Researcher: Which surface of the target does this binder cover?

Modeller: Mostly a stretch of β-strands rich in aromatic and aliphatic side chains, bordered by loops and helices, on a polyketide cyclase from Pseudomonadota. All structures and binding changes here are computed, with no measurement to confirm them.

Researcher: The target sequence is: MVAGTDIAQAQASLNLVGDMLTGLSKHATGSVEAMELEKYWHEKCSWYGPSGIGTARGIQGFRNWHQIPFLNALPNRRTKEGMGYLFADKNYVGFTAWPGMEMTVSGSGWLGIAPSNKEITMRSLDFWRCEDGKIRENWVLVDLLHVYDQLGVDVLGRMREMNKARYRQFDR

The starting 72-residue minibinder is: SSFFFSDNSLYNRQLLDRAIDAMEDRAELFDGSGDREERRRVFRRAFQKLFDQFGDDDDLLYLIFFNFFDFS

Backbone model:
């Protein structure tokens, strides 16, 4: 692809992710089968989720390991009005989902948090790589400490119950 | 407070690079694709936006790193 189309590529990437975000939000309370993931997501996509979920691969992996558990655990999802910064550079899209979404903790439990019927805000940084007009990779960084704080969860006790803390090599 | 916005830009850049390195450890096409610098620019831009808006709280960096490191 010639470099003279970089602006057009960035706009296409932005449109793809923007359309996907809009489309998914209309089905936030619907069944996973009603969502048209194949419209936006590459069949060989990779989704890099927050701690405790890990990586999901392919459309079916995305449904089974992220979408279904998330929708079941956290119903009534809606975008919280506020500041979000969505941008693209060629085939990459970034989004500061801050303050993100509101939702109810009332389903089947999520990441070891029992349902409490509390309303929370969940904020995140999201990144996508687009390939062949579809989303090929997605990085999702959820602000989990902010979630725990809203629920009154003992963060130190919670960290001791999660996997061992391992810092990535800051200096290799 | 706002000290991190103006006087600690090098420190913030070093922390951003470490966060970005952690994200790239997860990437399927980590290198060799020719997309690396573009990917890093996007990651850096998103983090920089947050630091500009909320960066007077060191806990933001720990919260972000928490997503890539397990605690016990």
């Amino acid at each position: 692809m010639v470099a003279g189309t970089d602006i057009a590529q960035a706009q296409a990437s932005l449109n793809l992710v923007g359309d996907m975000l809009t489309g998914l939000s209309k089905h936030a309370t619907g069944s996973v089968e009603a969502m048209e993931l194949e419209k936006y997501w590459h069949e060989k996509c990779s989704w890099y989720g927050p701690s405790g979920i890990g990586t999901a691969r392919g459309i079916q992996g995305f449904r089974n390991w992220h979408q279904i558990p998330f929708l079941n655990a956290l119903p009534n999802r809606r975008t919280k009005e506020g500041m979000g910064y969505l941008f693209a550079d060629k085939n990459y899209v970034g989004f500061t989902a801050w303050p993100g979404m509101e939702m109810t903790v009332s389903g089947s439990g999520w990441l070891g948090i029992a349902p409490s019927n509390k309303e929370i805000t969940m904020r995140s940084l999201d990144f996508w790589r687009c390939e062949d007009g579809k989303i090929r990779e997605n990085w999702v960084l959820v602000d989990l400490l902010h979630v725990y704080d809203q629920l009154g969860v003992d963060v130190l006790g919670r960290m001791r119950e999660m996997n061992k803390a391992r810092y990535r090599q800051f200096d290799r | 407070s706002s000290f991190f916005f103006s006087d600690n830009s090098l420190y913030n850049r070093q922390l951003l690079d470490r966060a970005i390195d952690a994200m790239e450890d997860r990437a399927e096409l980590f290198d060799g694709s020719g997309d690396r610098e573009e990917r890093r620019r996007v990651f850096r831009r998103a983090f920089q936006k947050l630091f500009d808006q909320f960066g007077d709280d060191d806990d933001l960096l720990y919260l972000i790193f928490f997503n890539f490191f397990d605690f016990s």

Call the best design so far the parent. Imagine a version differing only by R to K at position 45. How would its affinity compare?

Modeller: Predicted affinity is comparable, so the parent stays. On helix 2, arginine hydrogen-bonds to target Y85 and rests against F87. Lysine keeps the charge and touches both rings, suggesting the hydrogen bond is dispensable.

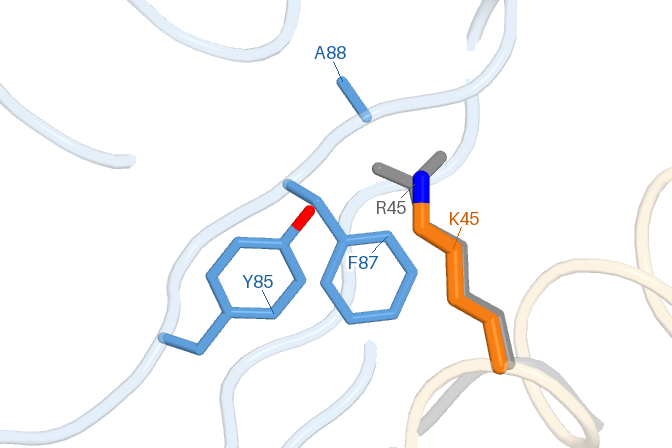
R to K at position 45 near target Y85 and F87, with the old side chain gray, the new one orange and target residues blue. These views use one predicted model apiece and draw its polar contacts as dashes; the text goes by what most predictions agree on, which may be fewer bonds.

Researcher: How is binding affected by F to L at position 66 with F to P at 69?

Modeller: Hardly at all, as modelled. On helix 3, position 66 trades target L144, M159 and M162 for L145 and a backbone hydrogen bond to S51. Loop position 69, previously without a stable partner, just grazes target S51.

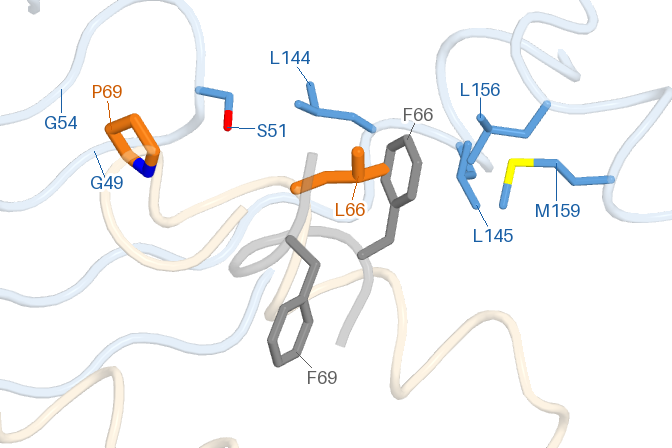
F to L at position 66 and F to P at 69, near target S51, L144, L145 and M159.

Researcher: Does F to A at position 47 improve or worsen binding?

Modeller: It worsens predicted binding and is dropped. The helix 2 ring lies against target L125 and L141. Alanine plausibly leaves a hydrophobic gap, but this design cannot be placed reliably, so its contacts are unknown.

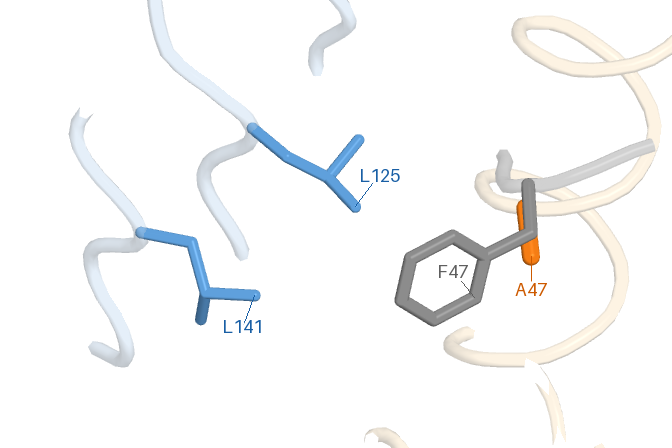
F to A at position 47, with target L125 and L141.

Researcher: Suppose we change D to E at position 25 and F to A at 69. How does affinity compare?

Modeller: It is expected to be roughly unchanged. Neither position holds a lasting contact, before or after. The binder shifts, bringing its F30 against target Y48 and R57 and its N67 into a backbone hydrogen bond with target S51, without net benefit.

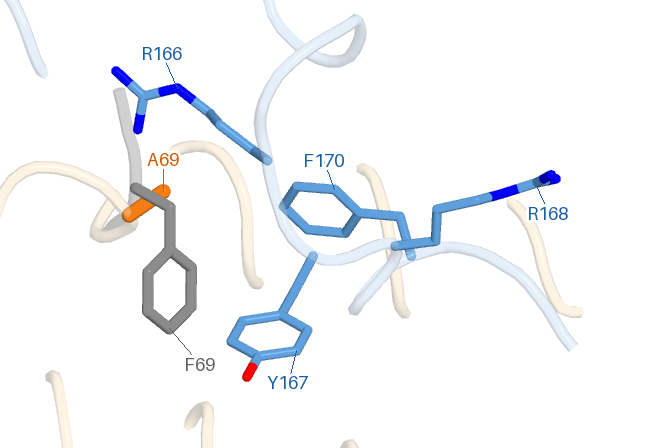
F to A at position 69, with target R166, Y167, R168 and F170.

Researcher: What does F to A at position 71 do to binding?

Modeller: Very little, by prediction. This tail residue loses its contact with target M159, and binder E38 and F47 slip off target Y92 and L141, respectively. The ring appears expendable.

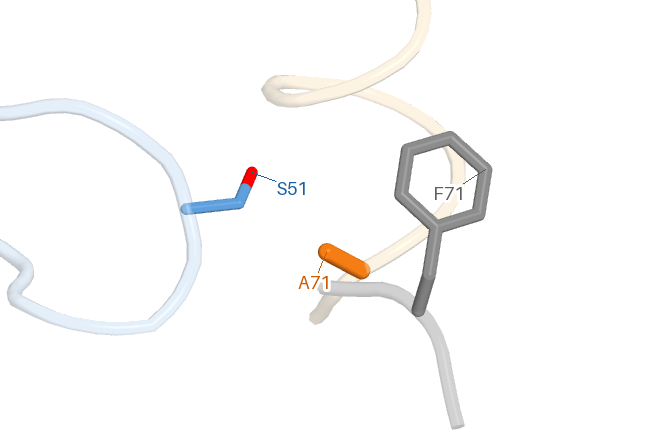
F to A at position 71 near target S51, with the old binder overlaid on the new pose.

Researcher: Does L to Q at position 50, with F to M at 69, help or hurt?

Modeller: Neither; the prediction is neutral. On helix 2, glutamine keeps leucine's contacts with target W98 and L125 but loses T96, while methionine newly reaches target M159. The two effects could offset each other.

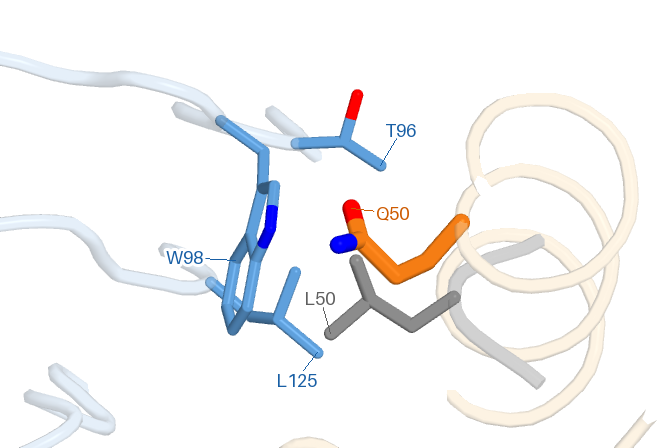
L to Q at position 50, with target T96, W98 and L125.

Researcher: Picture K to N at position 49 with F to L at 68. Where would affinity stand?

Modeller: About level with the parent, as computed. The shorter asparagine on helix 2 keeps target Y85 but loses T96, and leucine on helix 3 still meets target L141. Binder M23 and V42 lose target L141 and F127, respectively, without evident cost.

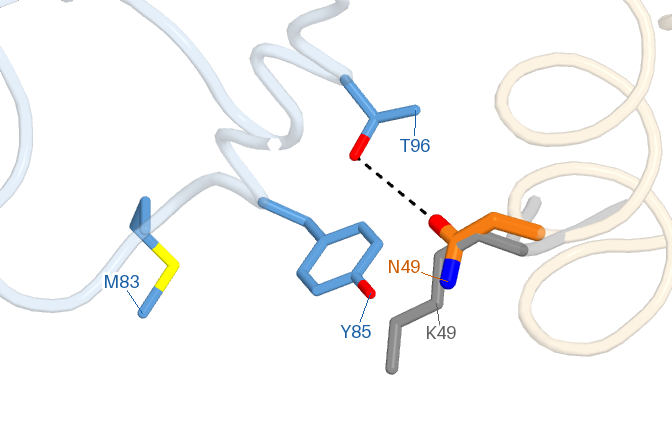
K to N at position 49, with target M83, Y85 and T96.

Researcher: How does binding respond to R to E at position 45 plus L to W at 50?

Modeller: It barely moves in the prediction. Glutamate keeps target F87 but loses the Y85 hydrogen bond. Tryptophan keeps target W98 and L125 but loses T96, as glutamine does. Position 50 seems to accept quite different side chains.

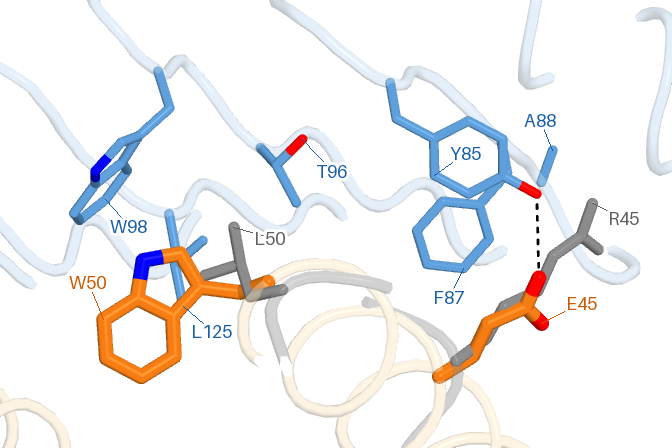
L to W at position 50 and R to E at 45, near target Y85, F87, W98 and L125.

Researcher: Is E to D at position 28, with F to H at 65, better or worse?

Modeller: Neither, according to the prediction. On helix 1, aspartate retains backbone hydrogen bonds to target Y48 and E137, and swaps a hydrogen bond with S46 for a salt bridge with R136. Histidine gives position 65 a new contact with target M159.

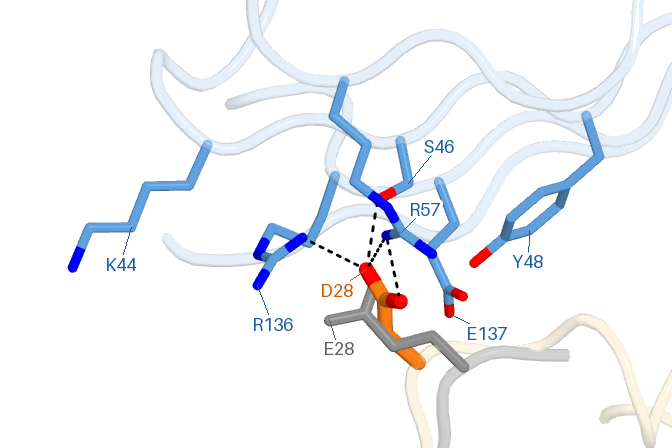
E to D at position 28, with target S46, Y48, R136 and E137.

Researcher: Imagine only R to K at position 41. How would affinity compare?

Modeller: Modelled affinity is similar, so the starting design remains the parent. Arginine on helix 2 forms a salt bridge with target D89, whereas lysine finds no consistent partner. That ion pair probably contributes little.

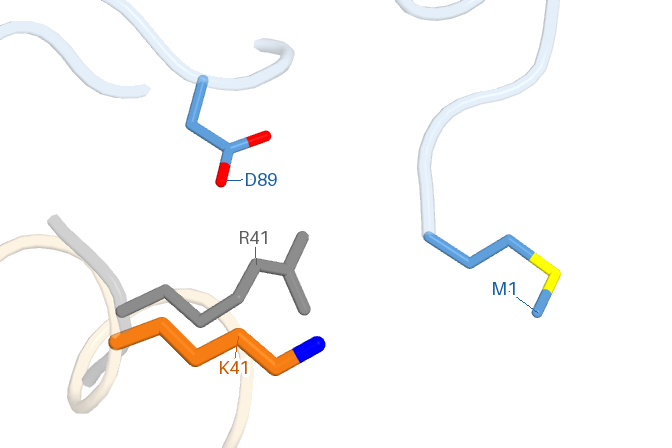
R to K at position 41, with target M1 and D89.

Researcher: How is binding affected by L to F at position 63?

Modeller: Positively, in the prediction, and this design becomes the parent. Leucine on helix 3 touches target D143 and L145. Phenylalanine keeps D143, leaves L145, and reaches W98, L125, L141 and V142. The broad ring likely covers this hydrophobic patch more fully. Binder Y62 also gains target L156, although binder F47 loses L141.

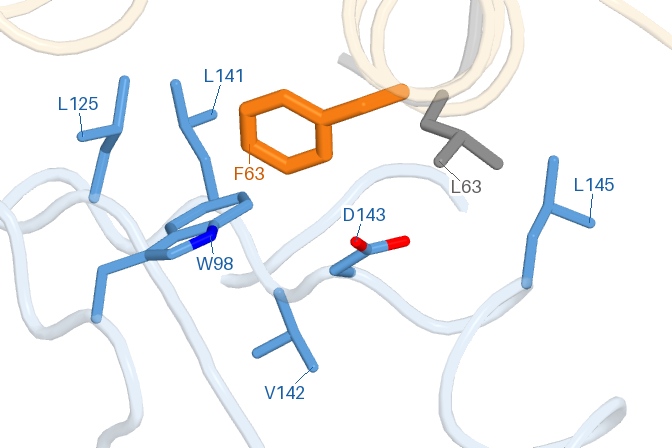
L to F at position 63, with target W98, L125, L141, V142 and D143.

Researcher: On that parent, does M to V at position 23 improve or worsen binding?

Modeller: It worsens computed binding, so methionine stays. From helix 1, methionine nestles against target F127, W139 and L141, with a backbone hydrogen bond to W139. Valine loses F127 and that bond, and binder R26 lets go of target Y48 and G49. A short, branched side chain probably lacks the reach.

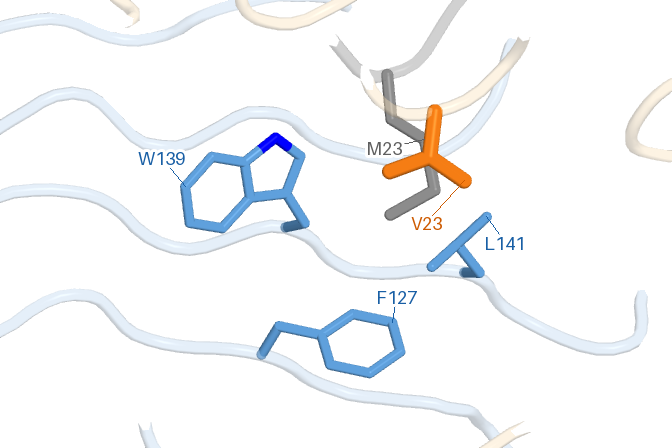
M to V at position 23, with target F127, W139 and L141.

Researcher: How would affinity compare with just F to L at position 43?

Modeller: Predicted affinity is lower, and the parent stands. Phenylalanine on helix 2 spans target F127 and W139, while leucine reaches only F127. Binder R39 also loses its hydrogen bond to target Y92. A new salt bridge from binder D31 to target R129 apparently cannot make up for the lost aromatic packing.

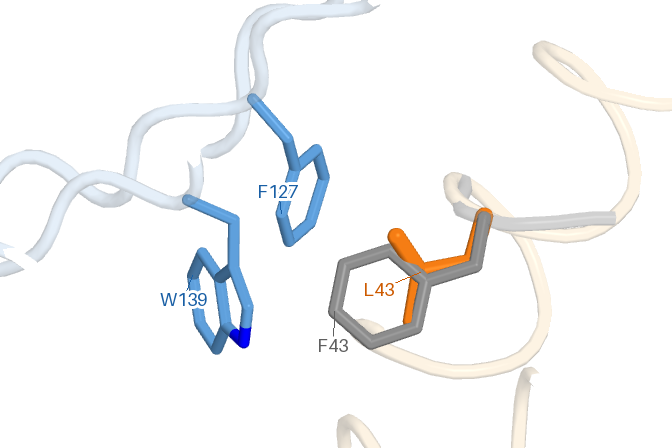
F to L at position 43, with target F127 and W139.

Researcher: What happens to binding with V to F at position 42 and Q to K at 53?

Modeller: It is predicted to improve greatly, making this the parent. Both sit on helix 2. Phenylalanine keeps valine's contacts with target F87, D89, Y92 and F127 and adds V93, plausibly filling an aromatic hollow. Lysine lies against target Y85, where glutamine has no stable contact.

The binder also shifts: its R26 hydrogen-bonds to the backbone of target R166 and its F30 meets target Y167 and Q169, while hydrogen bonds to target Y85 and Y92 disappear. Neither substitution appears alone, so the credit cannot be divided.

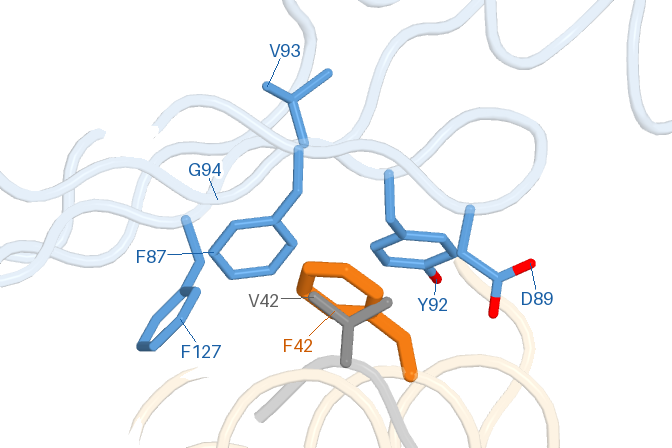
V to F at position 42, with target F87, D89, Y92, V93 and F127.

Researcher: Does R to Q at position 26 help or hurt?

Modeller: Neither; it looks neutral as modelled, and arginine stays. On helix 1, glutamine keeps the contact with target Y48 and the bond to the R166 backbone, but loses hydrogen bonds to G49, G54 and T55. The contacts don't explain why that costs so little.

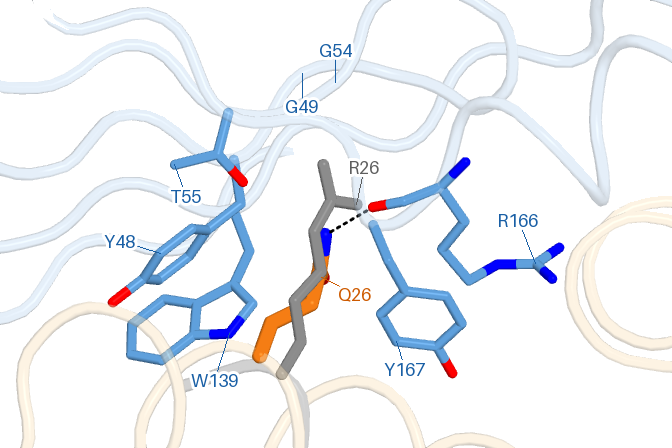
R to Q at position 26, with target Y48, G49, G54, T55 and R166.

Researcher: Which design is best overall?

Modeller: The one carrying L to F at position 63, V to F at 42 and Q to K at 53. It is predicted to bind far better than the start, with a confidently modelled interface. Its sequence is: SSFFFSDNSLYNRQLLDRAIDAMEDRAELFDGSGDREERRRFFRRAFQKLFDKFGDDDDLLYFIFFNFFDFS

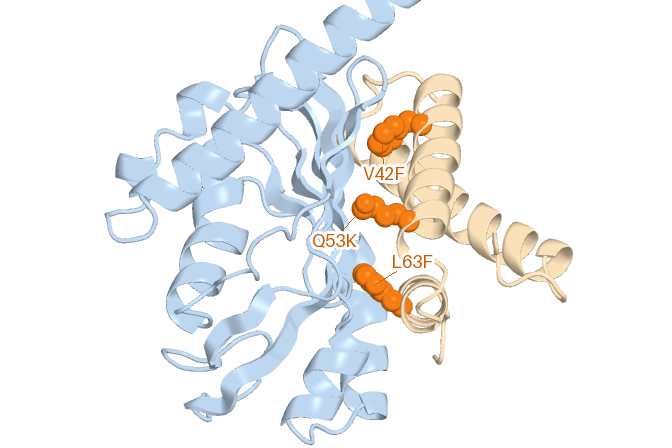
The final complex, with the target pale blue, the binder pale orange and side chains that differ from the start as orange spheres.

Researcher: What does this target want from a binder?

Modeller: The predictions favor large hydrophobic side chains across its strands. On the binder, that means a long methionine at 23 and phenylalanine at 43 against target F127 and W139, another phenylalanine nearby at 47, and one at 63 over target W98, L125 and L141. They also favor binder F42 and K53 as a pair, with the ring among target F87, Y92 and F127 and the lysine on Y85.

They disfavor shrinking binder positions 23, 43 or 47. Reworking polar contacts at 26, 28, 41, 45 or 49, or trimming the tail rings at 69 and 71, is tolerated in these designs but brings no predicted gain.